# Tuning a minibinder against a *Segetibacter aerophilus* glycosyl transferase family 1 domain-containing protein

Target sequence: MKIKYDVNEPYFFLANQFYKHKNHILVFEAVKLLREKGIFIKLVCSGKLEDYRNPDYIEQVKTYVIDNNLQNDIKMLGIIPREDQLCLMKNCLAVIQPSKFEGWSTVIEDAKTLQMPILASTFGVHKEQLEDKGLYFDEDSSQSLATLLEGYLNGSVKRPLPFDNYEQRVAKFARLFIDLYK

Starting binder sequence: MTVEEYKEELVRLVIESGNLGKMLSEIYEQIKEKAETDPEFAELRERLEFLMRRANYFPEDGAREILRMLREQ

All structures here were computed rather than measured, as was every verdict on whether a change strengthened, weakened or preserved binding.

## 1. R47W and R54Q

With R47W and R54Q together, the binder was predicted to bind more weakly than its parent, the starting sequence. Both arginines sat in the binder's third helix. Arg47 had hydrogen-bonded to the backbone of target Asp179 and Leu180 and rested against Leu180. Arg54 had formed a salt bridge with target Glu128 while lying against Trp104 and Phe173.

The variant could not be placed reliably on the target, so its contacts were unknown. Glutamine lacks the charge for a salt bridge, and tryptophan is a rigid substitute for arginine's flexible, hydrogen-bonding arm. Either change could have been responsible, and neither was kept.

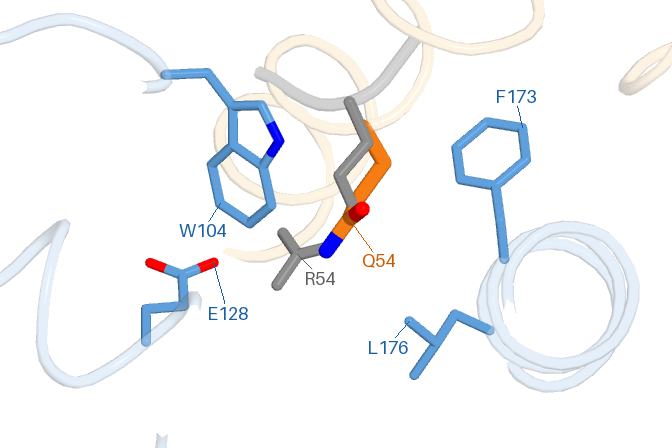
R54Q near target Trp104, Glu128, Phe173 and Leu176, with the variant laid onto the parent's pose (old side chain gray, new one orange, target residues blue). Dashes in these pictures mark polar contacts in a single prediction; the text counts only contacts that most of the models share.

## 2. D61L

The modelled interaction got weaker with D61L. Binder Asp61, in the third helix, had touched target Tyr166 and Val170 and made a hydrogen bond to the tyrosine. No dependable binding pose emerged for the variant. Leucine might seem a natural neighbour for valine and an aromatic ring, but its side chain cannot hydrogen-bond, which suggests that the polar link mattered. Asp61 stayed.

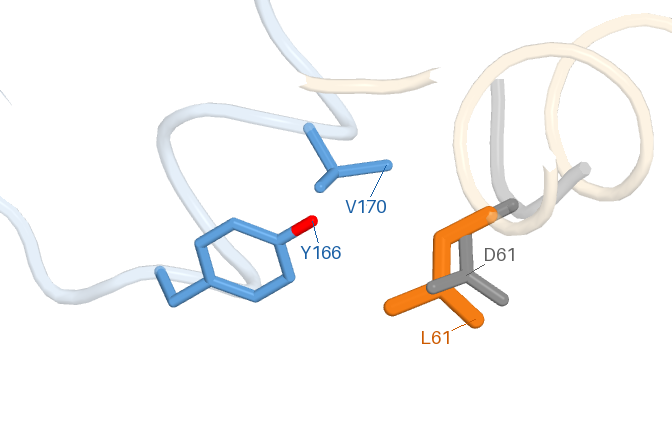
D61L beside target Tyr166 and Val170.

## 3. Q73L

Q73L left predicted binding about where it was. Gln73, at the binder's C-terminal tip, had only grazed target Ile178, whereas leucine lay against target Tyr181. Binder Leu70 also reached Tyr181, and binder Tyr57 settled against target Trp104 and hydrogen-bonded to its backbone.

These additions brought no clear benefit, perhaps because a chain end is too mobile to hold a contact firmly. The parent sequence was retained.

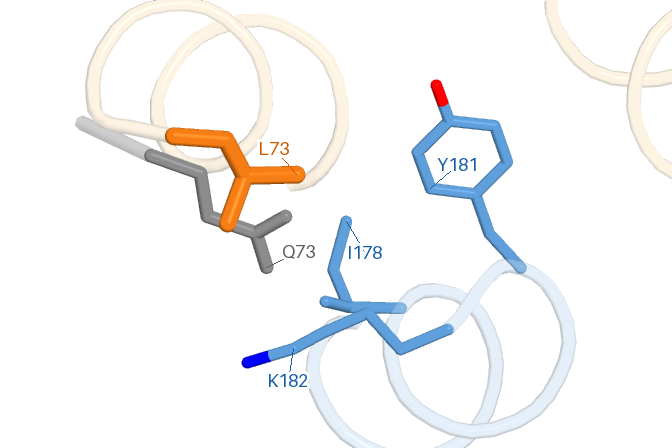
Q73L with target Ile178, Tyr181 and Lys182.

## 4. R47V and E65Y

The pair R47V and E65Y was predicted to bind far worse, and was dropped. In the parent's third helix, Arg47 had bonded to the target backbone at Asp179 and Leu180, while Glu65 had lain over target Val170 and Ala174.

The variant's position on the target was too uncertain to read contacts from. Valine's side chain cannot make arginine's hydrogen bonds and is less comfortable in a helix, while tyrosine may have been too bulky for its site. The two effects could not be separated.

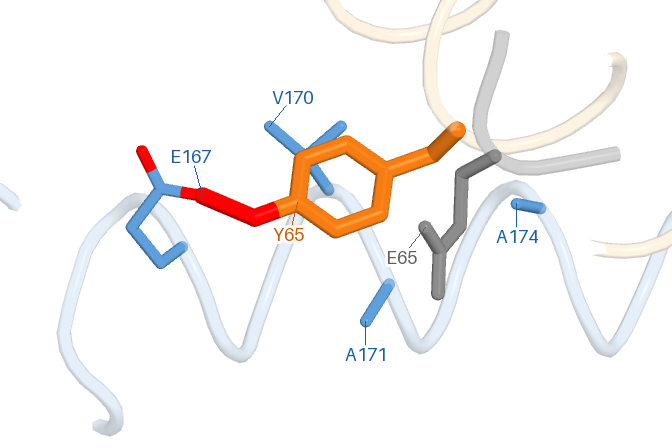
E65Y with target Glu167, Val170, Ala171 and Ala174.

## 5. I15T and F50A

A variant carrying I15T and F50A was predicted to bind more tightly and became the parent sequence. Position 15, in the binder's first helix, had no consistent target contact as either isoleucine or threonine. Phe50, in the third helix, had pressed against target Glu128 and Leu176, and the alanine replacing it just brushed Glu128.

Meanwhile, binder Arg54 gained contact with target Leu176, and binder Met23 with target Phe177, although binder Val11 lost its contact with Phe177. Removing the ring may have given Arg54 room to settle. That was only an inference, since an indirect effect of I15T could not be excluded.

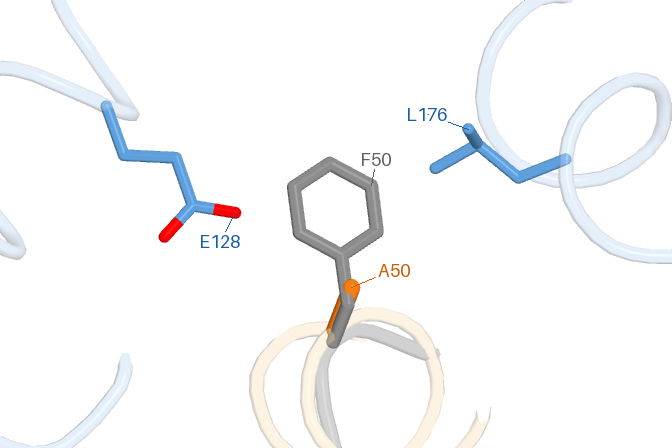
F50A next to target Glu128 and Leu176.

## 6. A50N and E65M

Combining A50N with E65M made the modelled interaction much weaker. In the third helix, Ala50 had sat just within reach of target Glu128, and Glu65 had covered target Val170 and Ala174.

No trustworthy pose was found, so contacts could not explain the drop. Asparagine favors helices much less than alanine, and methionine, though nonpolar, is long and flexible. Neither could be blamed individually, and both were discarded.

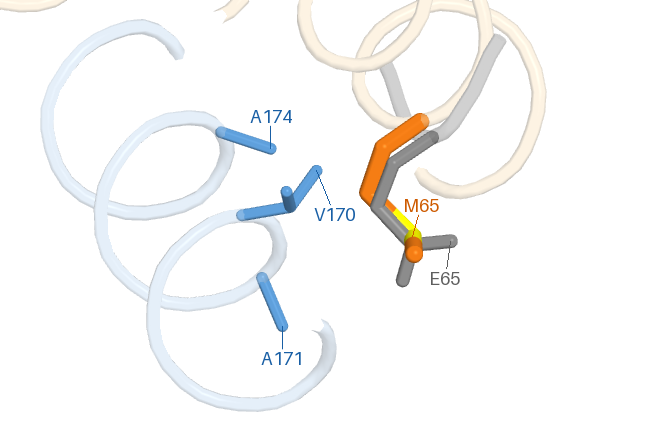
E65M alongside target Val170, Ala171 and Ala174.

## 7. E65L

On its own, E65L made the modelled interaction stronger, and it was carried forward. Binder Leu65 kept the glutamate's contacts with target Val170 and Ala174 and added Ala171, which binder Met69 stopped touching.

This target patch consisted of small nonpolar side chains, a poor environment for a carboxylate. Leucine probably covered it without the cost of stripping water from a charge. Tyrosine and methionine had each been tried here only alongside another change, so it remained open whether leucine's particular shape was needed.

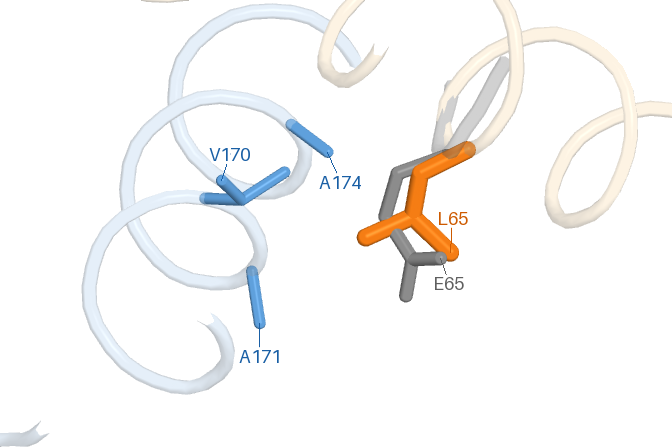
E65L against target Val170, Ala171 and Ala174.

## 8. K7F

K7F was predicted to bind far more weakly than the parent. Lys7, in the binder's first helix, had leaned on target Leu180 and hydrogen-bonded to its backbone. Phenylalanine touched both Leu180 and Tyr181, but the hydrogen bond disappeared, as did the contact between binder Val11 and target Tyr181.

Leu180 lay near the end of a target helix, where backbone carbonyls tend to be available to a donor such as lysine. The ring apparently could not make up for that bond, and it may also have displaced Val11. Lys7 was kept.

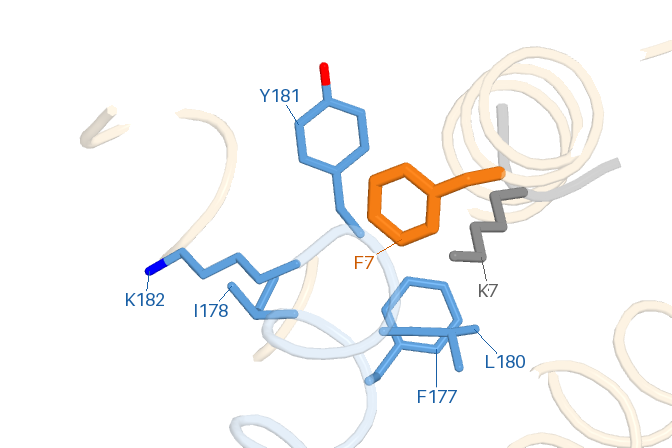
K7F among target Phe177, Ile178, Leu180, Tyr181 and Lys182.

## 9. A55Y

Predicted binding fell sharply with A55Y, so the alanine remained. Ala55, in the binder's third helix, had made only marginal contact with target Phe173, and the variant had no convincing pose.

A light contact need not mean there is space to fill. Binder Leu51, Arg54 and Phe58 already surrounded Phe173, so a tyrosine probably crowded this region or disturbed the binder's own fold.

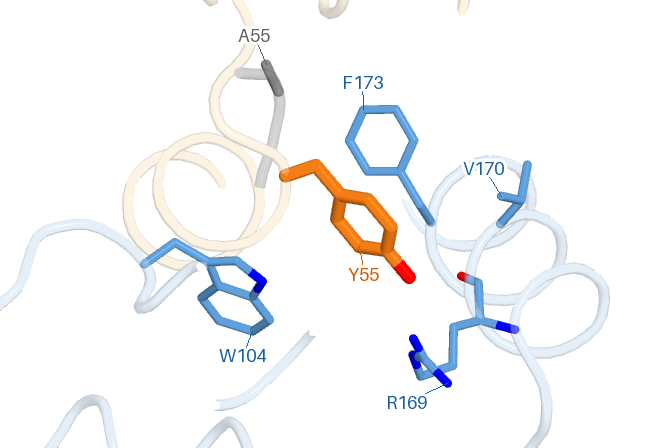
A55Y near target Trp104, Arg169, Val170 and Phe173, with the variant superimposed on the parent's pose.

## 10. M69F

With M69F, the binder was predicted to bind much worse. Met69, late in the third helix, had fitted against target Ala174, Arg175 and Ile178. The variant's placement was unreliable, leaving the cause uncertain. Methionine can bend to follow an uneven surface, and a rigid, flat ring may have been unable to do so. The change was not adopted.

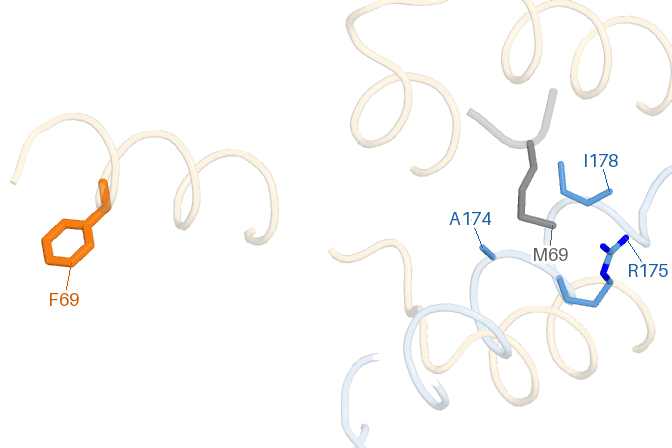
M69F by target Ala174, Arg175 and Ile178, with the variant overlaid on the parent's pose.

## 11. V11A and G21T

V11A and G21T together were predicted to bind better, and both entered the parent sequence. In the binder's first helix, Val11 had rested on target Tyr181. Alanine preserved that contact, and its backbone now hydrogen-bonded to the tyrosine. Binder Lys7 also gained packing against Tyr181 and a hydrogen bond to it from its own backbone.

The smaller side chain plausibly let Tyr181 approach the helix more closely. Position 21, in the second helix, stayed clear of the target, but replacing glycine could have stiffened the binder, so the gain belonged to the pair.

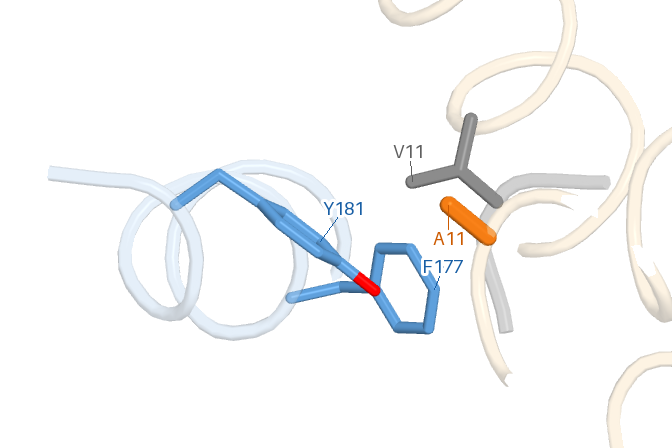
V11A with target Phe177 and Tyr181.

## 12. V14L

V14L weakened the modelled interaction and was set aside. Valine and leucine at this first-helix position both touched target Phe177. With leucine, however, binder Leu24 lost contact with Phe177, and the more distant binder Asp61 no longer packed against target Tyr166.

The pocket around Phe177 seemed to be well filled already. The extra bulk may have pushed a neighbour aside and shifted the binder.

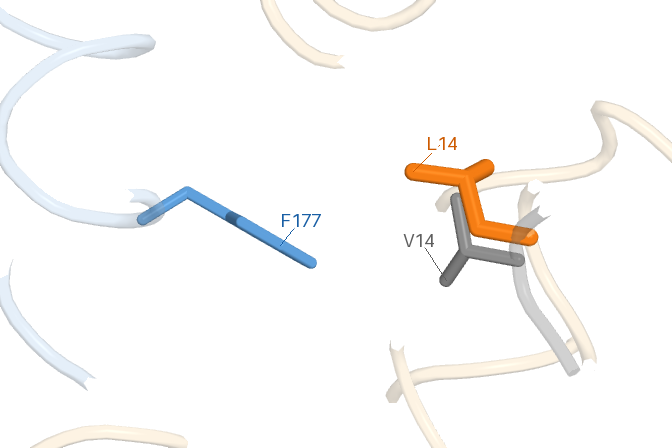
V14L against target Phe177.

## 13. R47K and A50E

The variant with R47K and A50E, both in the third helix, was predicted to bind much more weakly. Lys47 still touched target Leu180 but lacked the arginine's hydrogen bond to the backbone of target Asp179. Glu50 made fuller contact with target Leu176 than alanine had, while bringing a negative charge close to target Glu128. Binder Ala55 also gained contact with target Phe173.

The missing bond and the charge repulsion were both plausible causes, with their shares unknown. The parent sequence stood.

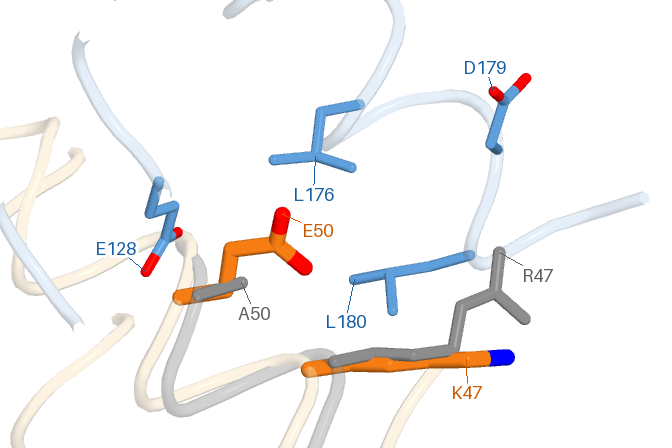
R47K and A50E with target Glu128, Leu176, Asp179 and Leu180.

## 14. R53K

R53K produced a far weaker modelled interaction and was not kept. Like the arginine, Lys53 in the third helix lay against target Trp104 and formed a salt bridge with target Glu128. The differences were among its neighbours: binder Arg54 lost packing against Glu128, binder Tyr57 lost it against Trp104, and binder Ala55 gained it against target Phe173.

Arginine's broad, flat guanidinium group may have organized this cluster in a way lysine could not. Even so, the contacts only partly explained so large a drop.

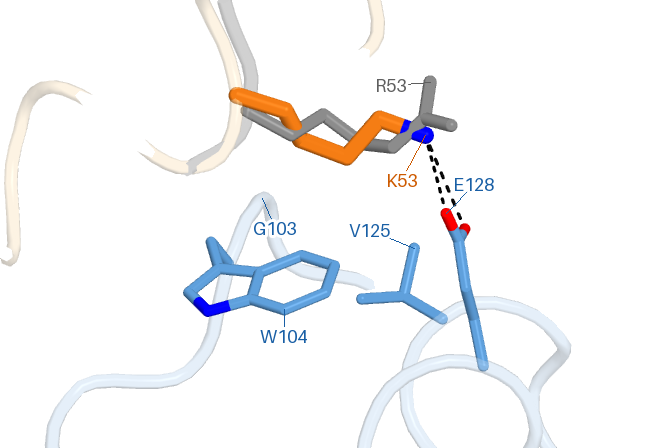
R53K with target Gly103, Trp104, Val125 and Glu128.

## 15. M23A

Predicted binding was essentially unchanged by M23A. Binder Met23, in the second helix, had touched target Phe177 in an earlier model but had no stable target contact in the current parent, and alanine had none either. The side chain appeared to contribute little, and the parent sequence kept its methionine.

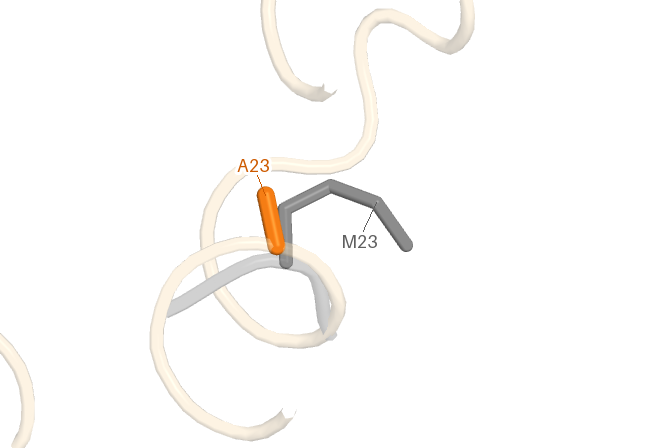
M23A, with no target residue near enough to be drawn.

## The final design and what the target wants

The best design was the one from variant 11, carrying V11A, I15T, G21T, F50A and E65L. It was predicted to bind far better than the starting sequence, with a confidently modelled interface.

Final binder sequence: MTVEEYKEELARLVTESGNLTKMLSEIYEQIKEKAETDPEFAELRERLEALMRRANYFPEDGARLILRMLREQ

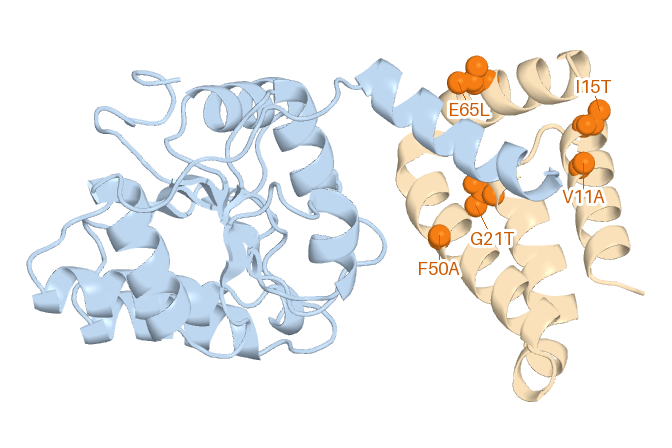
The final complex, with the target in pale blue, the binder in pale orange and the side chains that differ from the start as orange spheres.

The predictions favored a close nonpolar fit along the target helix running from Tyr166 to Tyr181. Target Phe173 and Phe177 formed its centre, enclosed between them by binder Leu10, Val14, Leu20, Leu24, Leu51, Phe58, Ile66 and Leu70, most of which were never varied. Leucine suited binder position 65 over target Val170, Ala171 and Ala174, and flexible methionine suited position 69 beside target Ile178.

Around that core, the models favored specific polar partners. Binder Lys7 and Arg47 bonded to the target backbone at Leu180 and Asp179, and binder Asp61 bonded to target Tyr166. Binder Arg53 and Arg54 paired with target Glu128 beside Trp104, while binder Tyr57 reached target Asp110. The support was most direct for Lys7, Arg53 and Asp61, each of which was changed alone.

Alanine was favored at binder positions 11 and 50, though each arrived with a second change. The predictions argued against extra bulk at 14 and 55, a rigid ring at 69, nonpolar replacements for Lys7 or Asp61, lysine in place of Arg53 and, more tentatively, a negative charge next to target Glu128.